The target was an IclR-ED domain-containing protein from Isosphaeraceae, possibly a single domain of it. The site combined a helical surface with neighbouring strands and a loop, presenting aromatic side chains, charged groups and exposed backbone.

Target sequence: MRLASGKDDTPAKNAASEWSEIRRRMEELGVGRFWVEGEFGGPVTFRCVVPVIGDRAVSQHFEAEGQDLVSAAQDALRRIALWRATEPAS

The binder was a 124-residue nanobody (VHH), starting from: QVQLVESGGGLVQAGDSLTLSCAASGRRFIFLHMGWFRQHPGKEREFVASIDFFGRKTYYADSVKGRFTISRDDVKNMVYLQMNSLKPEDTAVYYCAASVDDEDKFYTGNPDYWGQGTQVTVSS

The two are predicted to dock like this:
């Protein structure tokens, strides 16, 4: 139930609040376009493209499945962060 | 491929109500912004109303505030425009629009997808 939002989640957290943090993270990681496919309340796939540092004509595609939008996006961003940490400098 | 299909347009009398509906077909996107634009004869498309996915914030052009109400059904992936107290000045082609991300593109008239348009004609 919605008032139980503080019981399974922390009282200060909800999908809108978590999405705001994900958007901030996308900006930090340089995520370009993104989109989400799936059904409301069901499994979804988050997809995005990220420009390759040092070659603006090239973008890397990332996607992750999740049980909801927030989970899928968080997983995709984690993969991007790992990729950024191992991306060769040009 | 994505198609946005409007329905519910038609000819009505001033003071009548009408509900426009818009459905997406093809790839099942969760659109972060959905809304409506309209185009009067000889003019550019103008913004009418929009609704965000998160927070359910609604936005309206001044000319329709208080008379039009936008809503969405995420399960059906549909957006609706309830138009009350229609005036002859509301006569236009109404276009459904949607964006897959939450960038400013929608509010600058550049949503990702457009419908074919449905005619609304309000006679006096």
């Amino acid at each position: 139930m919605r008032l139980a939002s503080g019981k399974d989640d922390t009282p200060a957290k909800n999908a809108a609040s978590e999405w705001s943090e994900i958007r901030r993270r996308m900006e930090e990681l340089g995520v370009g376009r993104f989109w989400v496919e799936g059904e409301f309340g069901g499994p979804v796939t988050f997809r995005c493209v990220v420009p390759v540092i040092g070659d603006r004509a090239v973008s890397q595609h990332f996607e992750a499945e999740g049980q909801d939008l927030v989970s899928a996006a968080q997983d995709a961003l984690r993969r991007i962060a790992l990729w950024r940490a191992t991306e060769p400098a040009s | 491929q994505v198609q946005l299909v409007e329905s519910g347009g038609g000819l009505v009398q001033a003071g009548d109500s009408l509900t426009l509906s818009c459905a997406a077909s093809g790839r099942r996107f969760i659109f972060l912004h959905m809304g409506w634009f309209r185009q009067h004869p000889g003019k550019e498309r103008e913004f009418v109303a929009s609704i965000d996915f998160f927070g359910r914030k609604t936005y309206y052009a001044d000319s329709v505030k208080g008379r039009f109400t936008i809503s969405r059904d995420d399960v059906k992936n549909m957006v609706y425009l309830q138009m009350n107290s229609l005036k002859p000045e509301d006569t236009a082609v109404y276009y459904c629009a949607a964006s897959v991300d939450d960038e400013d593109k929608f509010y600058t008239g550049n949503p990702d997808y457009w419908g074919q348009g449905t005619q609304v004609t309000v006679s006096s």

Numbering runs sequentially along each chain, without an antibody scheme. Every structure and binding effect described here was computed, not measured.

Initially, the binder's first recognition loop, CDR1, lay along target residues Phe34 to Glu39. In CDR2, Phe53 met target Phe40 and Phe54 rested on the helical surface, while Asp102 in CDR3 paired with target Arg23. Each round applied one or more swaps to the working design, meaning the best design so far, and was judged against it.

## Round 1: D102M

D102M in CDR3 was predicted to be damaging and was dropped. Asp102 had lain against target Arg23 in a salt bridge, whereas the variant could not be placed reliably. A nonpolar methionine probably suited these polar surroundings poorly.

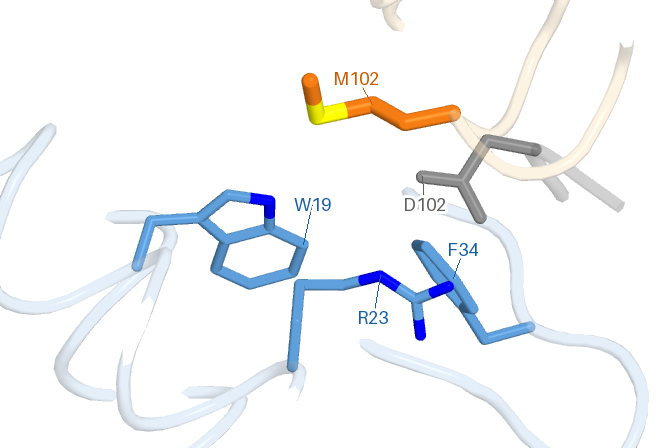
D102M near target Trp19, Arg23 and Phe34, with the old side chain gray, the new one orange and target residues blue. Each close-up shows one of several predicted models, with close polar atoms joined by dashes; a bond that most other predictions lack is treated as absent in the text.

## Round 2: F53L

In CDR2, F53L came out as advantageous in the prediction and entered the working design. Phe53 had touched only target Phe40, but Leu53 also reached Trp19. Binder Ile30 and Phe54 gained contact with target Phe40, and binder Glu103 with target Arg33. The smaller hydrophobic side chain may have let the surfaces settle together.

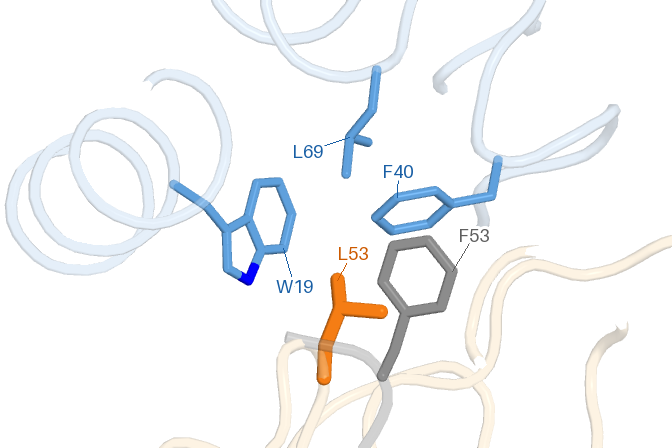
F53L beside target Trp19, Phe40 and Leu69.

## Round 3: I30L

The CDR1 swap I30L was predicted to be severely damaging. Ile30 had formed a backbone hydrogen bond with target Val36 and nestled against Val36 and Phe40; with leucine, no dependable complex emerged. Since the two residues are isomers, isoleucine's branching near the backbone probably mattered to the fit.

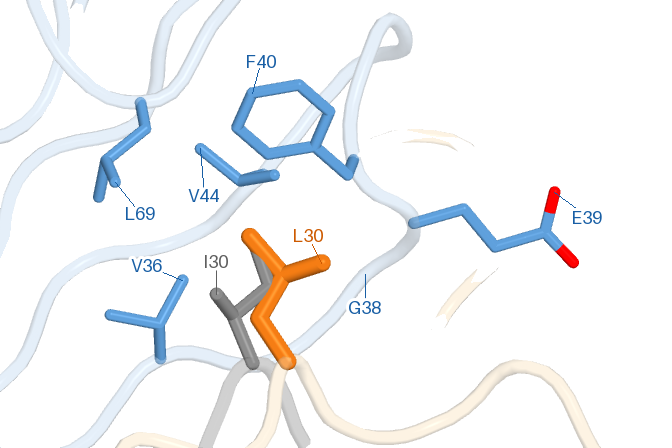
I30L among target Val36, Gly38, Glu39 and Phe40.

## Round 4: I30F+L32V+L53W

Modelling found I30F+L32V+L53W strongly damaging. The original side chains had covered target Trp19, Phe34, Val36 and Phe40, and the variant had no convincing placement. Two bulkier rings may have crowded this patch while valine shortened the reach toward Phe34, but no swap could be blamed individually.

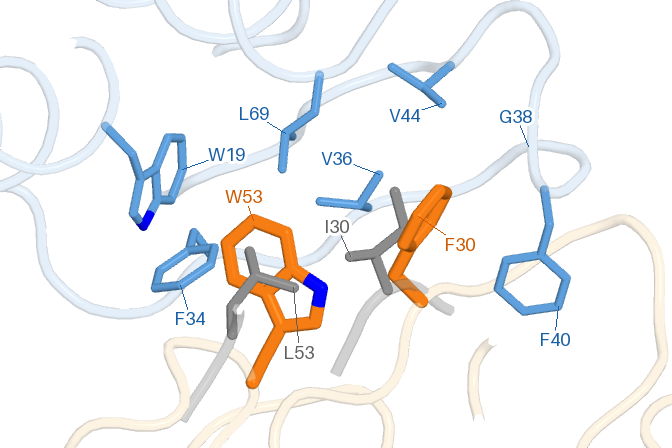
I30F and L53W with target Trp19, Phe34, Val36 and Phe40.

## Round 5: F54L

A heavily damaging effect was predicted for F54L in CDR2. Phe54 had bridged target Ala15, Ala16, Trp19, Phe40 and Leu69, while the leucine variant's position was uncertain. Leucine is also hydrophobic, but perhaps could not replace a broad, flat ring across this surface.

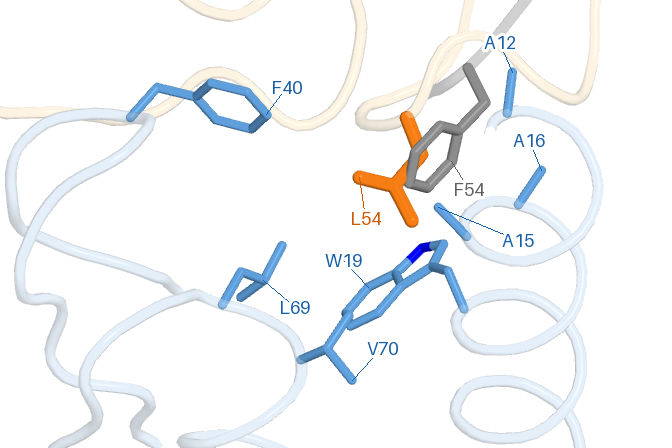
F54L facing target Ala15, Ala16, Trp19, Phe40 and Leu69.

## Round 6: R28Q+F29I+F54L

Together, R28Q+F29I+F54L were predicted to be severely damaging. Binder Arg28 had made a salt bridge with target Glu39 and a backbone hydrogen bond with Gly38, and binder Phe29 had leaned on target Glu37. No trustworthy arrangement remained. F54L had been very costly alone, so little could be learned about the CDR1 swaps.

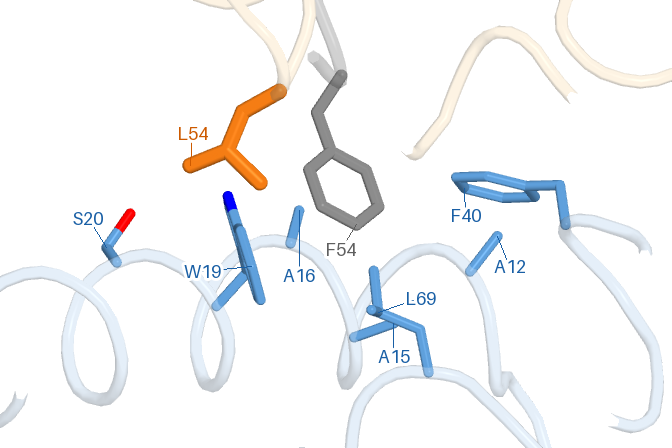
F54L overlaid on the earlier pose, near target Ala16, Trp19 and Phe40.

## Round 7: F29I

On its own, F29I was computed to be strongly damaging. It removed the ring lying against target Glu37 and left the binder without a reliable orientation. A short, branched side chain apparently made a poor substitute along this strand.

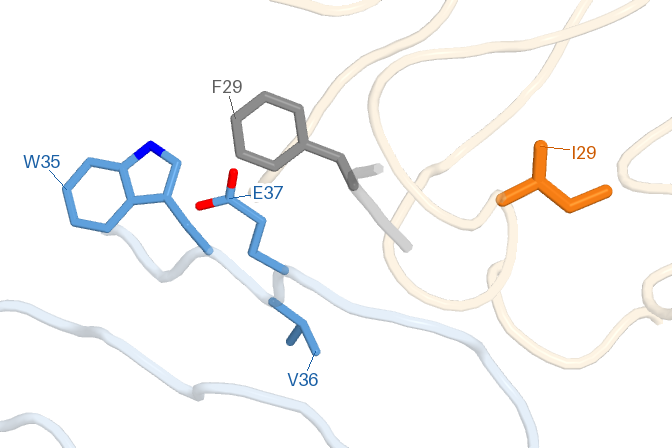
F29I overlaid on the earlier pose, beside target Trp35, Val36 and Glu37.

## Round 8: F29Y

F29Y was predicted to be highly advantageous and was carried forward. Where Phe29 had touched only target Glu37 in the working design, Tyr29 also met Trp35. Binder Arg28 switched its salt bridge from target Glu39 to Glu37, binder Arg27 lost its own, and binder Arg56 reached target Arg23. A ring with a polar hydroxyl plausibly suited this mixed aromatic and acidic surface.

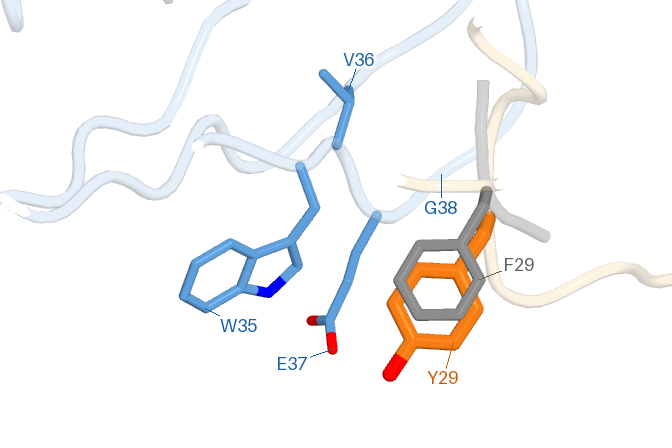
F29Y against target Trp35, Val36, Glu37 and Gly38.

## Round 9: D101T

D101T in CDR3 was predicted to be tolerated, with no clear change, so the working design kept Asp101. Threonine stayed against target Arg33 but exchanged the salt bridge to it for a hydrogen bond to the target's Phe34 backbone. Gain and loss may have balanced.

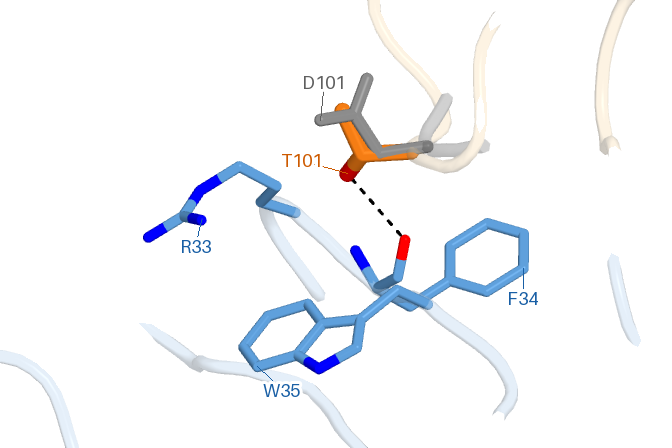
D101T with target Arg33, Phe34 and Trp35.

## Round 10: R28G+D101F+D102R

The prediction for R28G+D101F+D102R was damaging. These positions lost their salt bridges to target Glu37, Arg33 and Arg23, respectively. Gly28 retained the backbone bond to target Gly38, Phe101 moved against target Trp35, and Arg102 found no lasting partner. Binder Glu103 shifted from target Arg33 to Arg23, apparently without compensating for the combined losses.

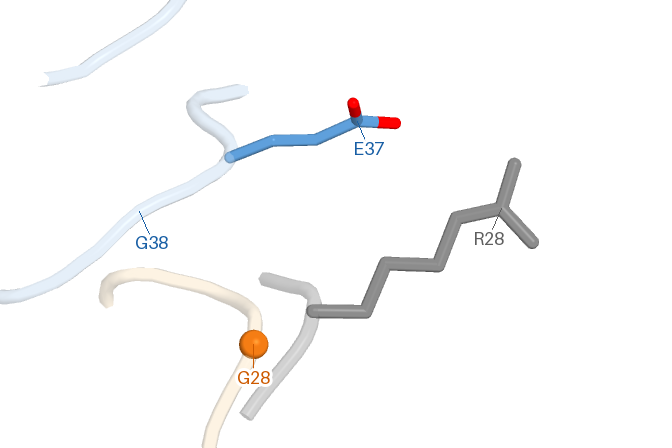
R28G next to target Glu37 and Gly38.

## Round 11: Y29I+L53V+D102G

Y29I+L53V+D102G, spanning all three loops, was modelled as severely damaging. The old residues had engaged the target strand, Trp19, Phe40 and Arg23; their smaller replacements gave no credible complex. Isoleucine at binder position 29 had already fared badly and may have been sufficient.

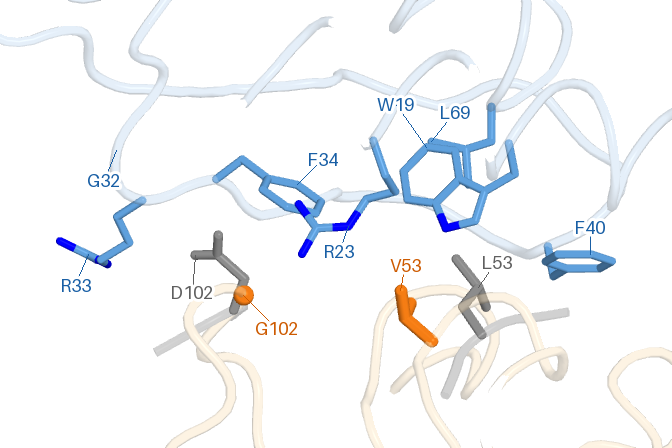
L53V and D102G overlaid on the earlier pose, with target Trp19, Arg23, Phe34 and Phe40.

## Round 12: R27L+R28T+D102N

R27L+R28T+D102N was predicted to be advantageous, and all three swaps joined the working design. Arg27 had only grazed target Gly38 and Glu39, and Leu27 made no persistent contact. Thr28 rested on target Glu37 in place of a salt bridge, preserving the backbone bond to Gly38.

Asn102 gave up the pairing with target Arg23, but hydrogen-bonded to the target backbone at Gly32 and Phe34 and lay against Arg33 and Phe34. Unlike aspartate, its amide can both donate and accept hydrogen bonds, which suits an exposed strand. This may explain the gain, although no swap was isolated.

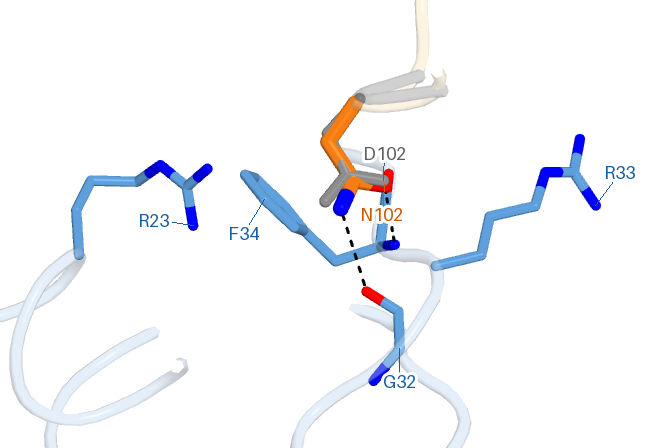
D102N near target Arg23, Gly32, Arg33 and Phe34.

## Round 13: R56G+N102M+D104G

A damaging result was computed for R56G+N102M+D104G. Gly56 in CDR2 removed a positive charge close to target Arg23, but also the contact with it. Met102 touched target Phe34 without asparagine's hydrogen bonds, and binder position 104 had no stable partner before or after. Any relief of repulsion seemed outweighed.

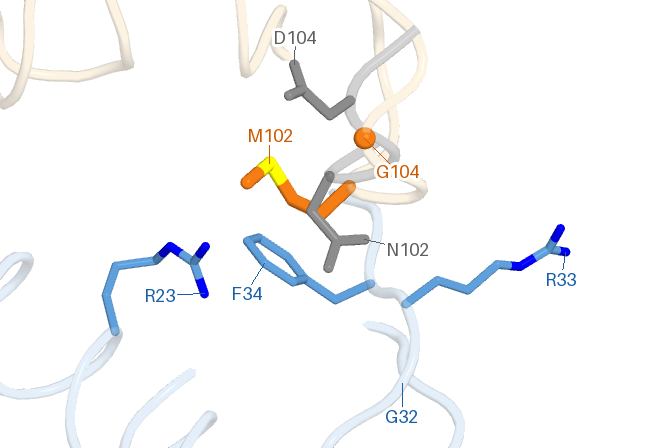
N102M and D104G with target Arg23, Gly32, Arg33 and Phe34.

## Round 14: N102M

Taken alone, N102M was predicted to be damaging. The hydrogen bonds to target Gly32 and Phe34 disappeared, methionine held no consistent contact, and binder Asp101 stopped resting against target Arg33. This supported a role for the amide in anchoring CDR3.

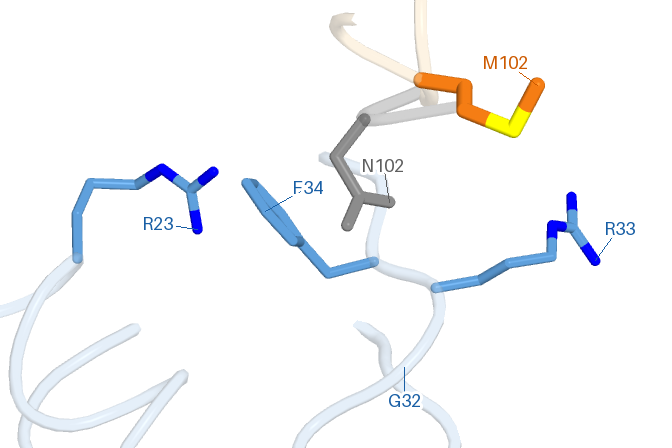
N102M beside target Gly32, Arg33 and Phe34.

## Round 15: D101T

Now next to Asn102, D101T was tolerated in the prediction, changed essentially nothing and was not kept. Thr101 still touched target Arg33, this time with no hydrogen bond replacing the salt bridge. That charge pair therefore appeared dispensable.

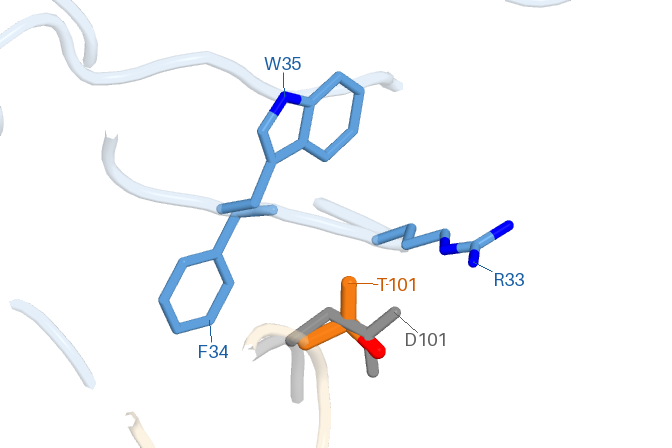
D101T alongside target Arg33, Phe34 and Trp35.

## Round 16: T108E

T108E in CDR3 was predicted to be tolerated but neutral, leaving the working design unchanged. Neither side chain engaged the target steadily, so the added charge presumably had little to act on.

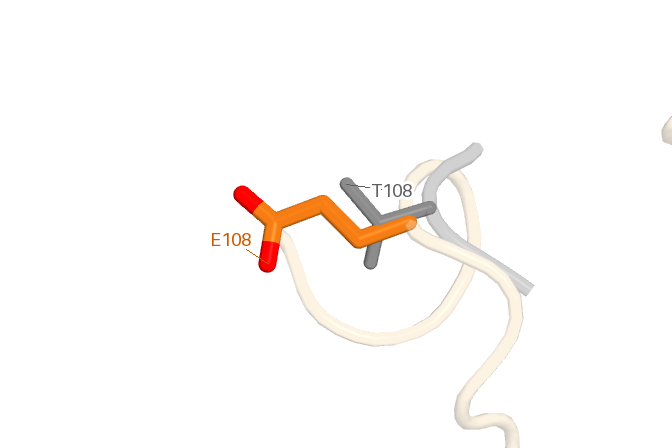
T108E, with no target residue near enough to be drawn.

## Round 17: D101T+N102M+P111A

Computation marked D101T+N102M+P111A as damaging. Thr101 kept contact with target Arg33 without the salt bridge, and position 111 stayed out of the interface. Met102 touched target Phe34 and bonded to it backbone to backbone, but lost the link to Gly32, while binder Tyr29 lost contact with target Val36. The single swaps pointed to N102M as the likeliest cause.

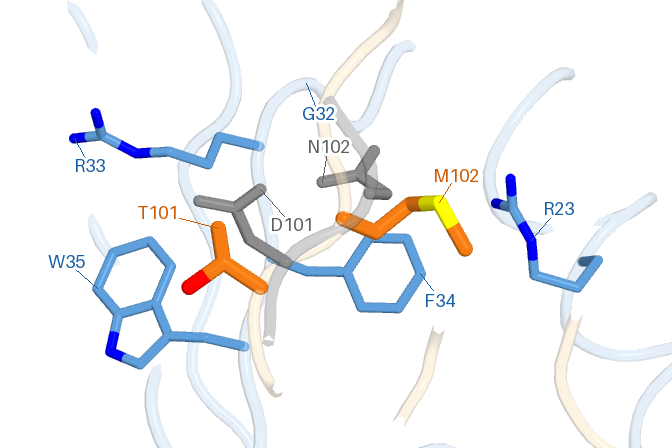
N102M and D101T near target Gly32, Arg33, Phe34 and Trp35.

## Round 18: T28F+Y29R+F54L

T28F+Y29R+F54L was predicted to be strongly damaging. Phe28 spread over target Glu37 to Glu39 and kept the backbone bond. Arg29 traded tyrosine's coverage of target Trp35 to Glu37 for a salt bridge with Glu37. Leu54 touched the same residues as Phe54, so its contacts did not explain the drop. Earlier rounds suggested that losing either ring could have contributed.

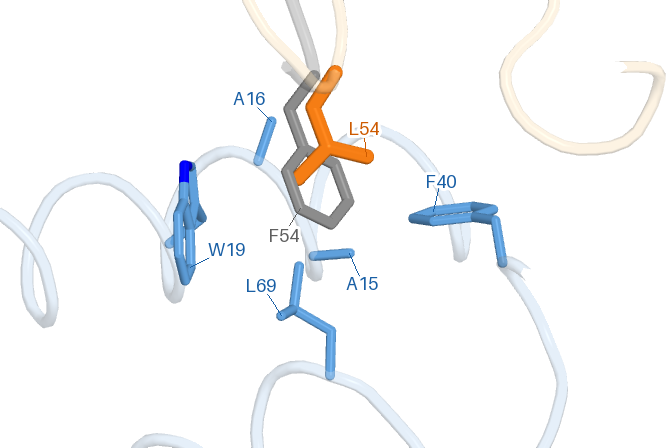
F54L with target Ala15, Ala16, Trp19 and Phe40.

## Round 19: F54R

For F54R, the modelled effect was severely damaging. Phe54 had covered target Ala15, Ala16, Trp19 and Phe40, and the variant could not be positioned with confidence. Burying a charge on that nonpolar patch was probably unfavourable.

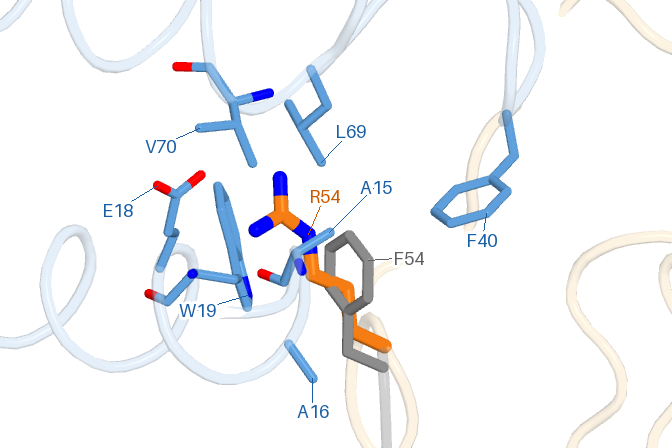
F54R overlaid on the earlier pose, near target Ala15, Ala16, Trp19 and Phe40.

## What this target wanted

The best design came from round 12. It carried R27L+R28T+F29Y+F53L+D102N and was predicted to be far better than the start, with a confidently modelled interface.

Final sequence: QVQLVESGGGLVQAGDSLTLSCAASGLTYIFLHMGWFRQHPGKEREFVASIDLFGRKTYYADSVKGRFTISRDDVKNMVYLQMNSLKPEDTAVYYCAASVDNEDKFYTGNPDYWGQGTQVTVSS

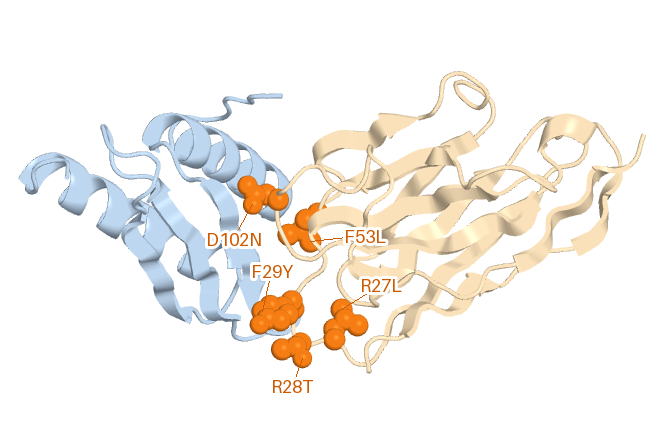
The final complex, with the target pale blue, the binder pale orange and side chains that differ from the start as orange spheres.

Along the target strand, the predictions favoured an aromatic residue at binder position 29, tyrosine above phenylalanine, followed by isoleucine at 30. Backbone hydrogen bonds from binder positions 28 and 30 held this loop to target Gly38 and Val36. Around target Trp19 and Phe40, they favoured leucine at binder position 53 and a phenylalanine ring at 54. At 102, the preferred design had asparagine, a small polar side chain able to bond to the target backbone.

The predictions allowed threonine at binder position 101 and glutamate at 108, and not every salt bridge needed preserving. They argued against isoleucine at 29, leucine at 30, leucine or arginine at 54, and methionine at 102. At the hydrophobic contacts, shape appeared to matter enough that even conservative swaps could be very costly.